# Designing a minibinder against DhaM: substitutions along a two-helix interface

The target is DhaM, the phosphoryl donor subunit of dihydroxyacetone kinase, from *Macrococcus armenti*. The chemical problem is a mixed surface. Two target helices supply apolar side chains (V12, V18, L19 and M23 from one; V89, L90, F94, L95, V98 and L102 from the other), but polar and charged groups are threaded among them: D11, Q22, E91 and N116, with H8, S9, D62 and K104 in nearby loops. A binder has to cover the greasy part without stranding the polar part.

The binder is a 91-residue helical minibinder that meets this surface mainly with its helix 1 and helix 3. All structures here are models, and every change in binding was computed, not measured at the bench. Substitutions were tried in turn, each on the current lead, which at first was the starting design.

Target sequence: MEILIVSHSEDVAKGTKVLLEQMAKDVVVKTTGGINGEIGTSIDDIIEMFDSVEGEAICFYDIGSSKMNIEMALEMNDYSNIHIAHYPVLEGAFLASVESILGKNTDEIFESLAQNFKEKIK

Starting binder sequence: GRSEEEEELLRAIRVLARFARMIMRRMPEIEARLDEMSDEEIREILRGFREEFLRENPGASERLRRLFDLFASVLAKRLIELAERRRAARQ

Predicted complex (target, then binder):
Amino acid sequence: MEILIVSHSEDVAKGTKVLLEQMAKDVVVKTTGGINGEIGTSIDDIIEMFDSVEGEAICFYDIGSSKMNIEMALEMNDYSNIHIAHYPVLEGAFLASVESILGKNTDEIFESLAQNFKEKIK
Amino acid sequence: GRSEEEEELLRAIRVLARFARMIMRRMPEIEARLDEMSDEEIREILRGFREEFLRENPGASERLRRLFDLFASVLAKRLIELAERRRAARQ
């Protein structure tokens, strides 16, 4: 199972990946963020990342514009194996990463997210 | 230009990365003794890390404190589960 990070900032995406890999050894984290060193997200880069996923994935995002681009990518192709998590990017991706290396499936991880955060992000 | 959200996230990442390095440096000792530890002893170690975090970050925002508390809670659950797996495997 893979953890995906979509951020309007390349530094946030890469920094989150490094943090997750440091705390959850063997976790597979893929990231996309930024456009030519500037703030933004690229639908084409999101699609490229989604196409690379092997098996199931949980996708986190940092802000509404990143979420919108994910939703547009999902409308352009069938990614039934990619589950979008509406939880804070750092907190949610960390919990998912740890539970993934413990062998939990996507349903179990989403149950843990719902229990830990009470409410989804807007 | 940078948004306030990017700056807040980058600041949190830097603080959590420093904390993660501290924990990972100590993790081999904790894991080596895990079979001898009760759940309460595991939680007490994490409370000690929390106290160290707060000392190093006296101006920590409420969000950063909640991030750390979540981080510590998830780590405690992991360590308790690992201890249970090791006990079960010792038949």

## I23→V / K77→R

This mutant combined I23→V in helix 1 with K77→R in helix 3. It was superior to the starting design by the score, and both substitutions were carried forward. Neither position had a lasting contact with the target before or after. V23 is a slightly smaller apolar residue than I23, and R77 keeps the positive charge of K77. The one new contact came from a neighbor, binder L75, which now rested against target M23. That is a modest clue at best: the contacts don't really explain the gain, and the two substitutions can't be separated.

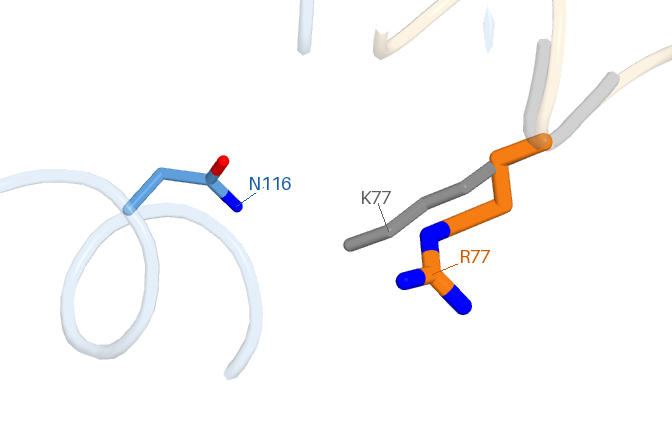
Close-up of K77→R in the binder, with the old side chain gray, the new one orange and target residue N116 blue. Each close-up shows one of several predicted models, with close polar atoms joined by dashes; the text goes by what most predictions agree on, which may be fewer bonds.

## S3→A / A17→F

Here S3→A, in the loop before helix 1, was joined with A17→F in helix 1. By the score the mutant was inferior to the current lead, so neither was kept. Binder S3 had hydrogen-bonded to target H8; A3 has no polar side chain to do so and only grazed target I39. The backbone of binder R2 picked up a hydrogen bond to H8 instead, and R2 also lay against I39 and I63. F17 made far more contact than A17 had, covering target V18, L19 and Q22. More contact did not bring a better prediction, possibly because a large aromatic ring is a poor match for polar Q22.

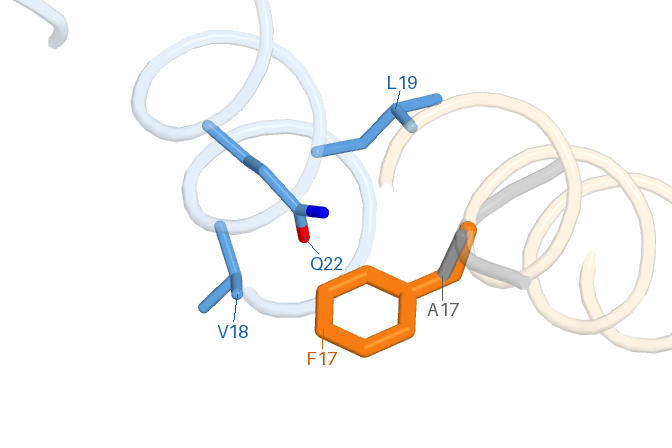
Close-up of A17→F in the binder, with target residues V18, L19 and Q22.

## A17→T / L67→M

This mutant paired A17→T in helix 1 with L67→M in helix 3. It came out superior by the score and became the current lead. T17 stayed about as lightly placed against target L19 and Q22 as A17 had been, while adding a small polar group. M67 covered the same two target residues as L67, L90 and E91. With contacts this similar, the interface doesn't show why the prediction improved. One inference is that both changes are gentle: each side chain stays modest in size or apolar where it was apolar before. Which of them mattered was not isolated here.

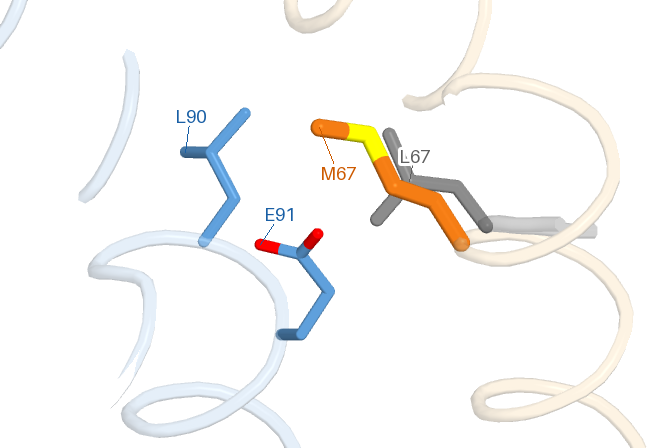
Close-up of L67→M in the binder, with target residues L90 and E91.

## I13→F

The single substitution I13→F, in the middle of the helix 1 contact face, was far inferior by the score and was dropped. In the current lead, binder I13 sat against target V12, G15 and L90, linking the two target helices. With F13 the model could not settle on a trustworthy arrangement, so there are no new contacts to interpret. Phenylalanine is just as apolar as isoleucine, so size is the likelier trouble: the ring may simply be too bulky for this spot.

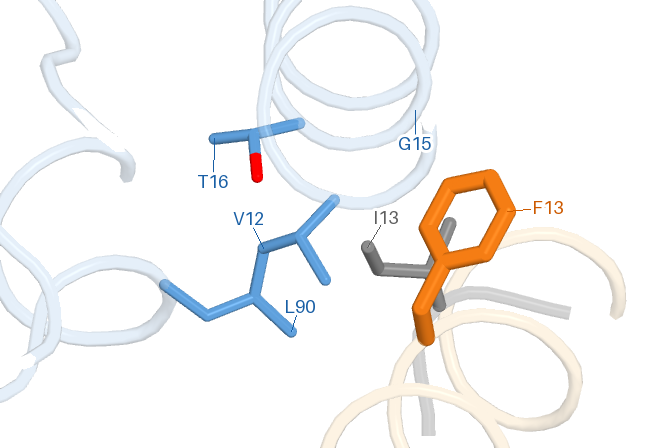
Close-up of I13→F in the binder, with target residues V12, G15, T16 and L90.

## R78→A

R78→A removed a long, charged side chain from helix 3. The mutant was superior by the score, and A78 was carried forward. On paper it gave up a good deal. Binder R78 had hydrogen-bonded to the backbone of target M23 and lain along V98 and L102, whereas A78 only brushed those last two. Salt bridges from binder R63 to target E91 and from binder R77 to target E99 also disappeared. In exchange, binder T17 settled against target Q22, and binder R21 hydrogen-bonded to it. A plausible reading is that a small apolar residue suits the neighborhood of V98 and L102 better than a charged one, but a tally of contacts would not have predicted this result.

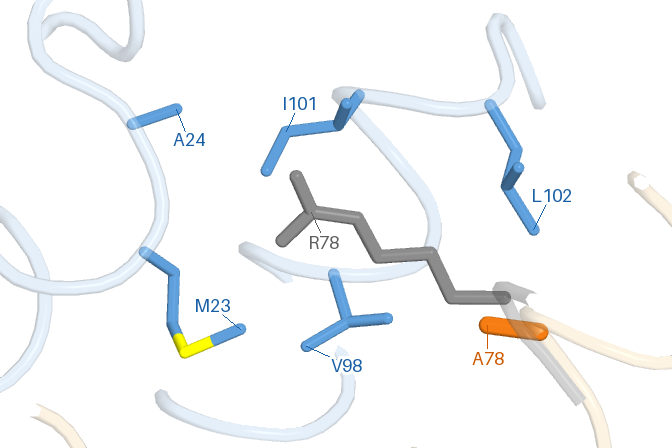
Close-up of R78→A in the binder, with target residues M23, A24, V98, I101 and L102.

## L9→E

L9→E put a negative charge near the start of helix 1. It was inferior to the current lead by the score, and L9 stayed. Binder L9 had covered target V12, V89 and L90; E9 kept only V12. Binder R63 regained its salt bridge with target E91, but the hydrogen bond from binder S3 to H8 was lost, as were the contacts of binder T17 and A20 with Q22. The likely reason is polarity: a charged side chain is a poor partner for three apolar ones.

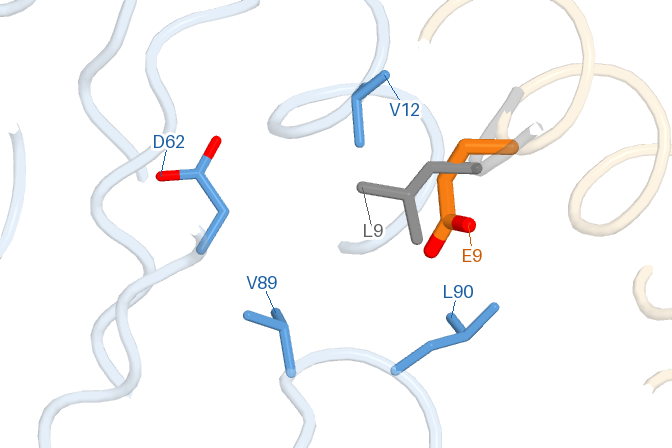
Close-up of L9→E in the binder, with target residues V12, D62, V89 and L90.

## E4→P / F71→M

E4→P, near the start of helix 1, was tried together with F71→M in helix 3. The pair was neither superior nor inferior by the score, and the current lead stood. Position 4 had no lasting contact with the target in either form. M71 lay against the same target residues as F71, L19 and F94. Around them, binder E6 gained contact with V12 and binder L75 lost F94. Since methionine is also large and apolar, it probably fills much the same role as phenylalanine here.

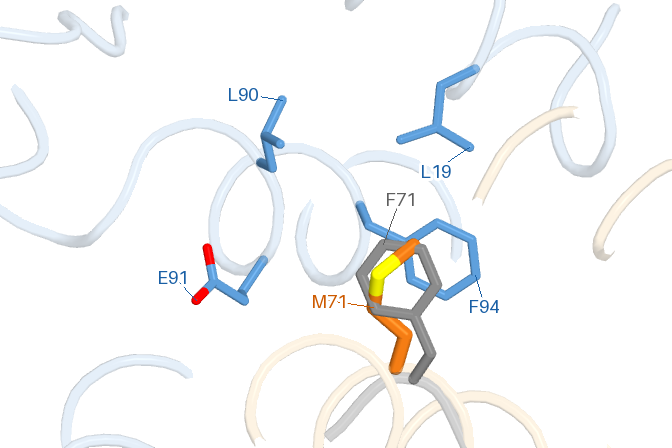
Close-up of F71→M in the binder, with target residues L19, L90, E91 and F94.

## I13→L / L70→F

This mutant carried I13→L in helix 1 and L70→F in helix 3. The score put it level with the current lead, so neither was adopted. L13 held on to target V12, G15 and L90 and added L19. F70 kept E91, N116 and F117 and added L95. Against those gains, binder T17 and R21 both lost their contacts with target Q22. The extra apolar contact and the lost polar contact may have offset each other, though the pair doesn't show what each substitution did alone.

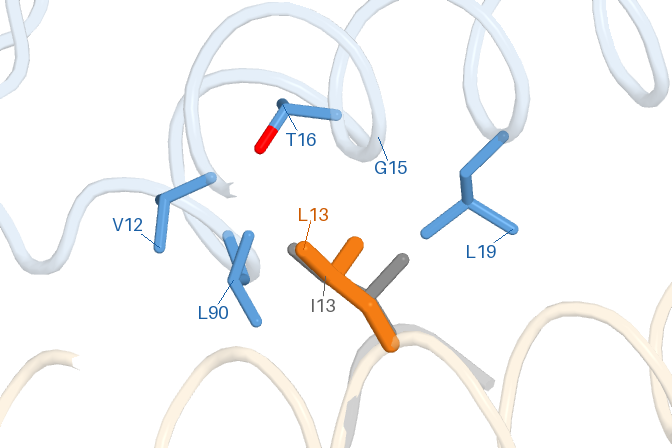
Close-up of I13→L in the binder, with target residues V12, G15, T16, L19 and L90.

## I13→L / F71→M

I13→L appeared again, this time with F71→M in helix 3. Once more the mutant was on a par with the current lead by the score, and it was not carried forward. L13 again reached target L19 in addition to V12, G15 and L90, and M71 kept L19 and F94. Binder L82 also touched target L102. Every swap here was apolar for apolar at similar bulk, which probably explains why so little changed.

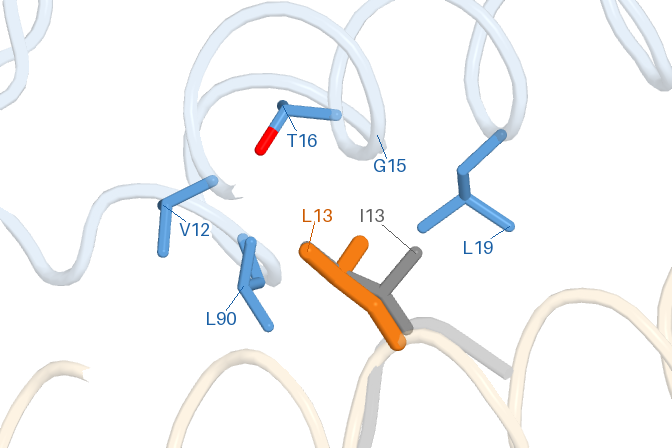
Close-up of I13→L in the binder, with target residues V12, G15, T16, L19 and L90.

## F71→M

Tested on its own, F71→M in helix 3 was once again no better and no worse by the score, and F71 remained. M71 covered target L19 and F94, exactly as F71 did. The single substitution confirms what the pairs could only suggest: in this background the prediction has no clear preference between these two side chains. An aromatic ring does not seem to be essential, while apolar bulk is common to both.

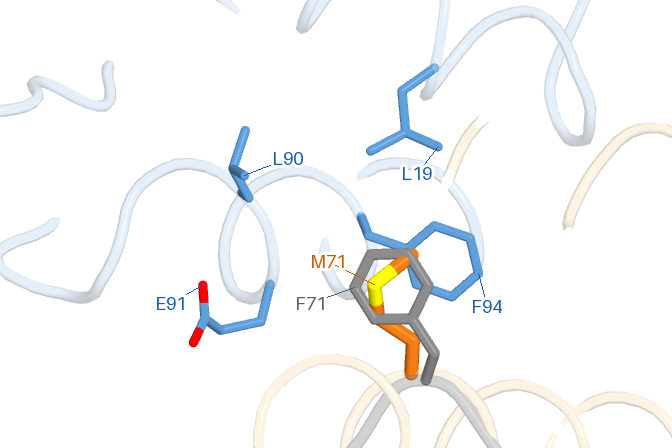
Close-up of F71→M in the binder, with target residues L19, L90, E91 and F94.

## L75→E

L75→E, also in helix 3, was far inferior by the score and was rejected. E75 remained next to the residues L75 had covered, target M23 and F94, so the contact list at this position looks unchanged. Its chemistry is not: a negative charge now faced two apolar side chains, which is the probable cause. Contacts also thinned out elsewhere, with binder L9 losing V89 and binder T17 and A20 losing Q22.

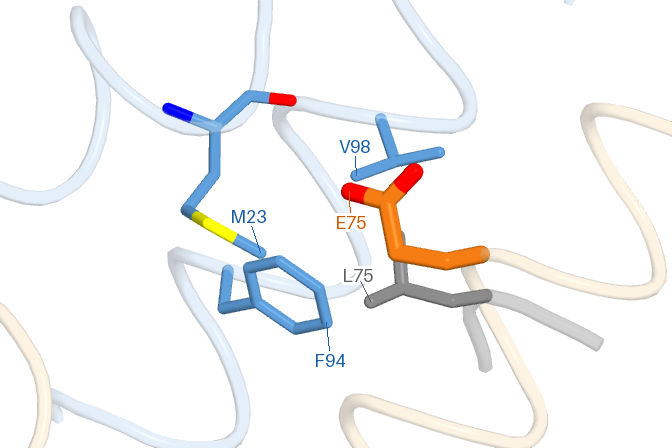
Close-up of L75→E in the binder, with target residues M23, F94 and V98.

## I13→V / F71→Y

This mutant shortened one side chain, I13→V in helix 1, and added a hydroxyl to another, F71→Y in helix 3. By the score it was far inferior, and both were discarded. V13 kept target G15 and L90 but lost V12, as expected of a smaller residue. Y71 kept L19 and F94 and gained a hydrogen bond to the backbone of L90. Binder L9 lost V89, and T17 and A20 lost Q22. The new hydrogen bond evidently did not rescue the design, but the pair leaves open which substitution did the damage.

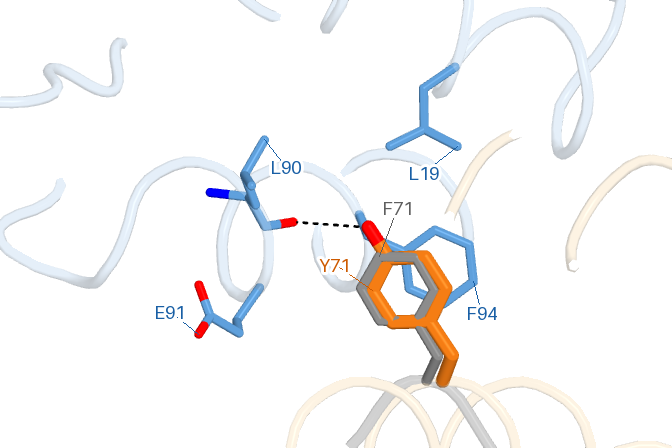
Close-up of F71→Y in the binder, with target residues L19, L90, E91 and F94.

## L16→I / A78→P

L16→I in helix 1 was combined with A78→P in helix 3. The result was far inferior by the score, and the current lead was unchanged. I16 still lay against target L19, and P78 actually touched V98 and L102 more firmly than A78 had. Meanwhile binder T17, A20 and R21 all lost contact with target Q22. Proline generally disrupts a helix, so P78 is the natural suspect, though L16→I was never tested apart from it.

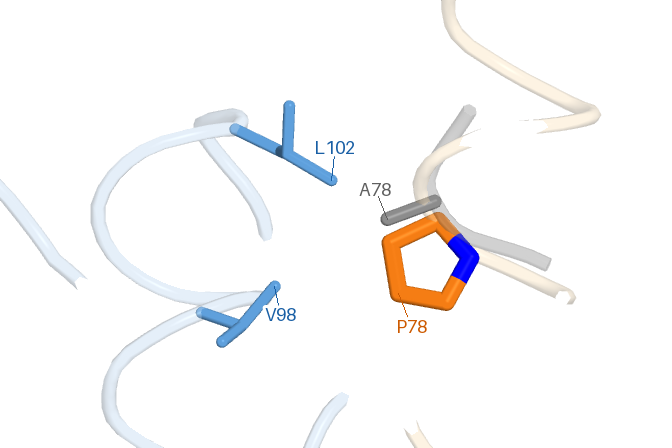
Close-up of A78→P in the binder, with target residues V98 and L102.

## T17→N / M67→F

This mutant joined T17→N in helix 1 with M67→F in helix 3. It was inferior by the score, and neither was kept. N17 looked productive: it hydrogen-bonded to target Q22 and to the backbone of target L19, and lay against L19 too. F67 covered L90 and E91, as M67 had. However, binder R21 lost both its hydrogen bond to Q22 and its contact with it. N17 may have merely replaced one polar partner of Q22 with another, and the ring at 67 may also have cost something.

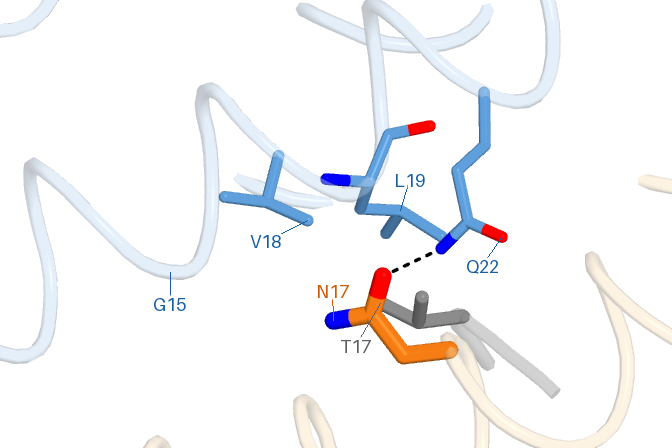
Close-up of T17→N in the binder, with target residues G15, V18, L19 and Q22.

## S3→N / L9→I

S3→N in the leading loop came with L9→I in helix 1. The mutant was inferior by the score and went no further. N3 made no lasting contact with the target, so the hydrogen bond from S3 to H8 was gone. I9 still met target V12 but lost V89 and L90. Isoleucine is as greasy as leucine, so its different shape may be why it covered less. The two losses came together and can't be weighed separately.

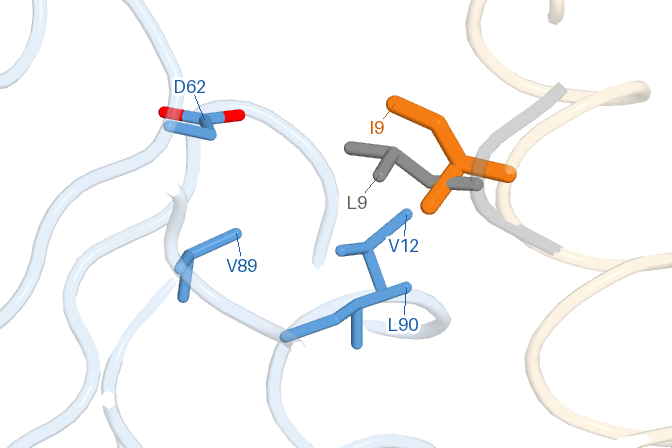
Close-up of L9→I in the binder, with target residues V12, D62, V89 and L90.

## L9→M

L9→M, alone in helix 1, matched the current lead by the score, so L9 was retained. M9 covered target V12 and L90 but not V89, and the hydrogen bond from binder S3 to H8 was absent. Long, apolar methionine probably preserves enough of leucine's role. The result also suggests that losing the S3 hydrogen bond need not be costly by itself.

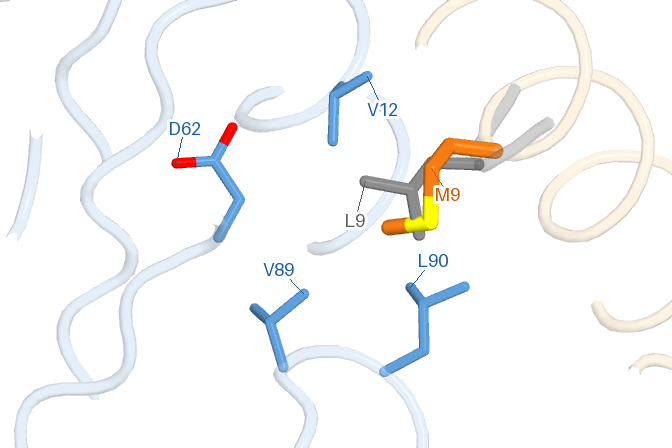
Close-up of L9→M in the binder, with target residues V12, D62, V89 and L90.

## M67→L / F71→M

This helix 3 mutant returned position 67 to its original leucine, M67→L, alongside F71→M. It was inferior by the score, and the current lead held. L67 covered target L90 and E91 just as M67 did, while M71 kept F94 but lost L19, and binder L70 lost N116. F71→M alone had made no difference, so the cost seems to come from M67→L, at least with M71 present. Perhaps the more flexible methionine adapts better beside E91.

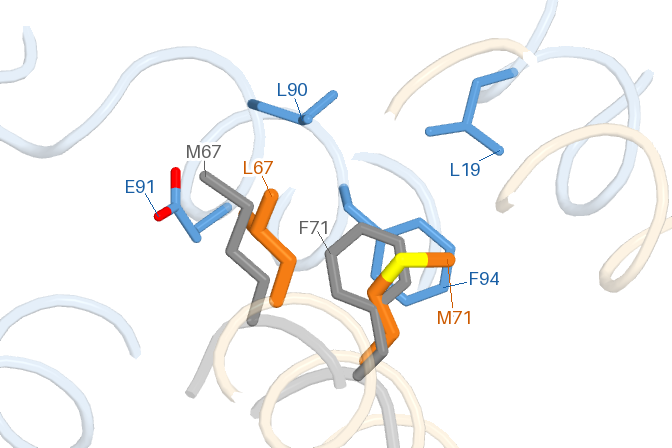
Close-up of M67→L and F71→M in the binder, with target residues L19, L90, E91 and F94.

## The overall best design

The best design carried I23→V, K77→R, A17→T, L67→M and R78→A. It was far superior to the starting design by the score, and its modelled interface was confident.

Final binder sequence: GRSEEEEELLRAIRVLTRFARMVMRRMPEIEARLDEMSDEEIREILRGFREEFLRENPGASERLRRMFDLFASVLARALIELAERRRAARQ

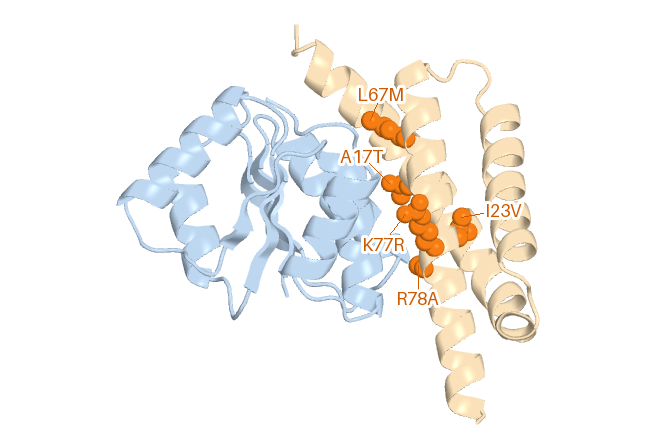
The whole final complex, with the target pale blue, the binder pale orange and the side chains that differ from the start shown as orange spheres.

## What this target wants from a binder

The predictions favor an apolar core shared by helices 1 and 3. At position 9, leucine or methionine served equally well, while glutamate was worse and isoleucine appeared only in a losing pair. Position 13 wants a mid-sized apolar residue: isoleucine is safe, leucine was harmless in two pairs, phenylalanine was ruinous, and valine is doubtful. Position 71 accepts phenylalanine or methionine; tyrosine is suspect, but was tested only beside I13→V. Position 75 should stay leucine rather than take a charge opposite target M23 and F94.

The edges need restraint. Near target Q22, threonine at 17 belongs to the best design, while phenylalanine and asparagine both sat in losing pairs. At 67, methionine is favored over leucine, with phenylalanine unproven. At 78, small alanine outdid arginine despite fewer contacts, and proline is best avoided in that helix. Serine at 3 can hydrogen-bond to target H8, but the predictions don't show that bond to be essential. The salt bridge from binder E81 to target K104 persisted in the final model, though position 81 was never varied.

The broader lesson is to match character before counting contacts. Several mutants kept or gained contacts and were still predicted to be worse, most clearly when a charge was placed against the apolar core.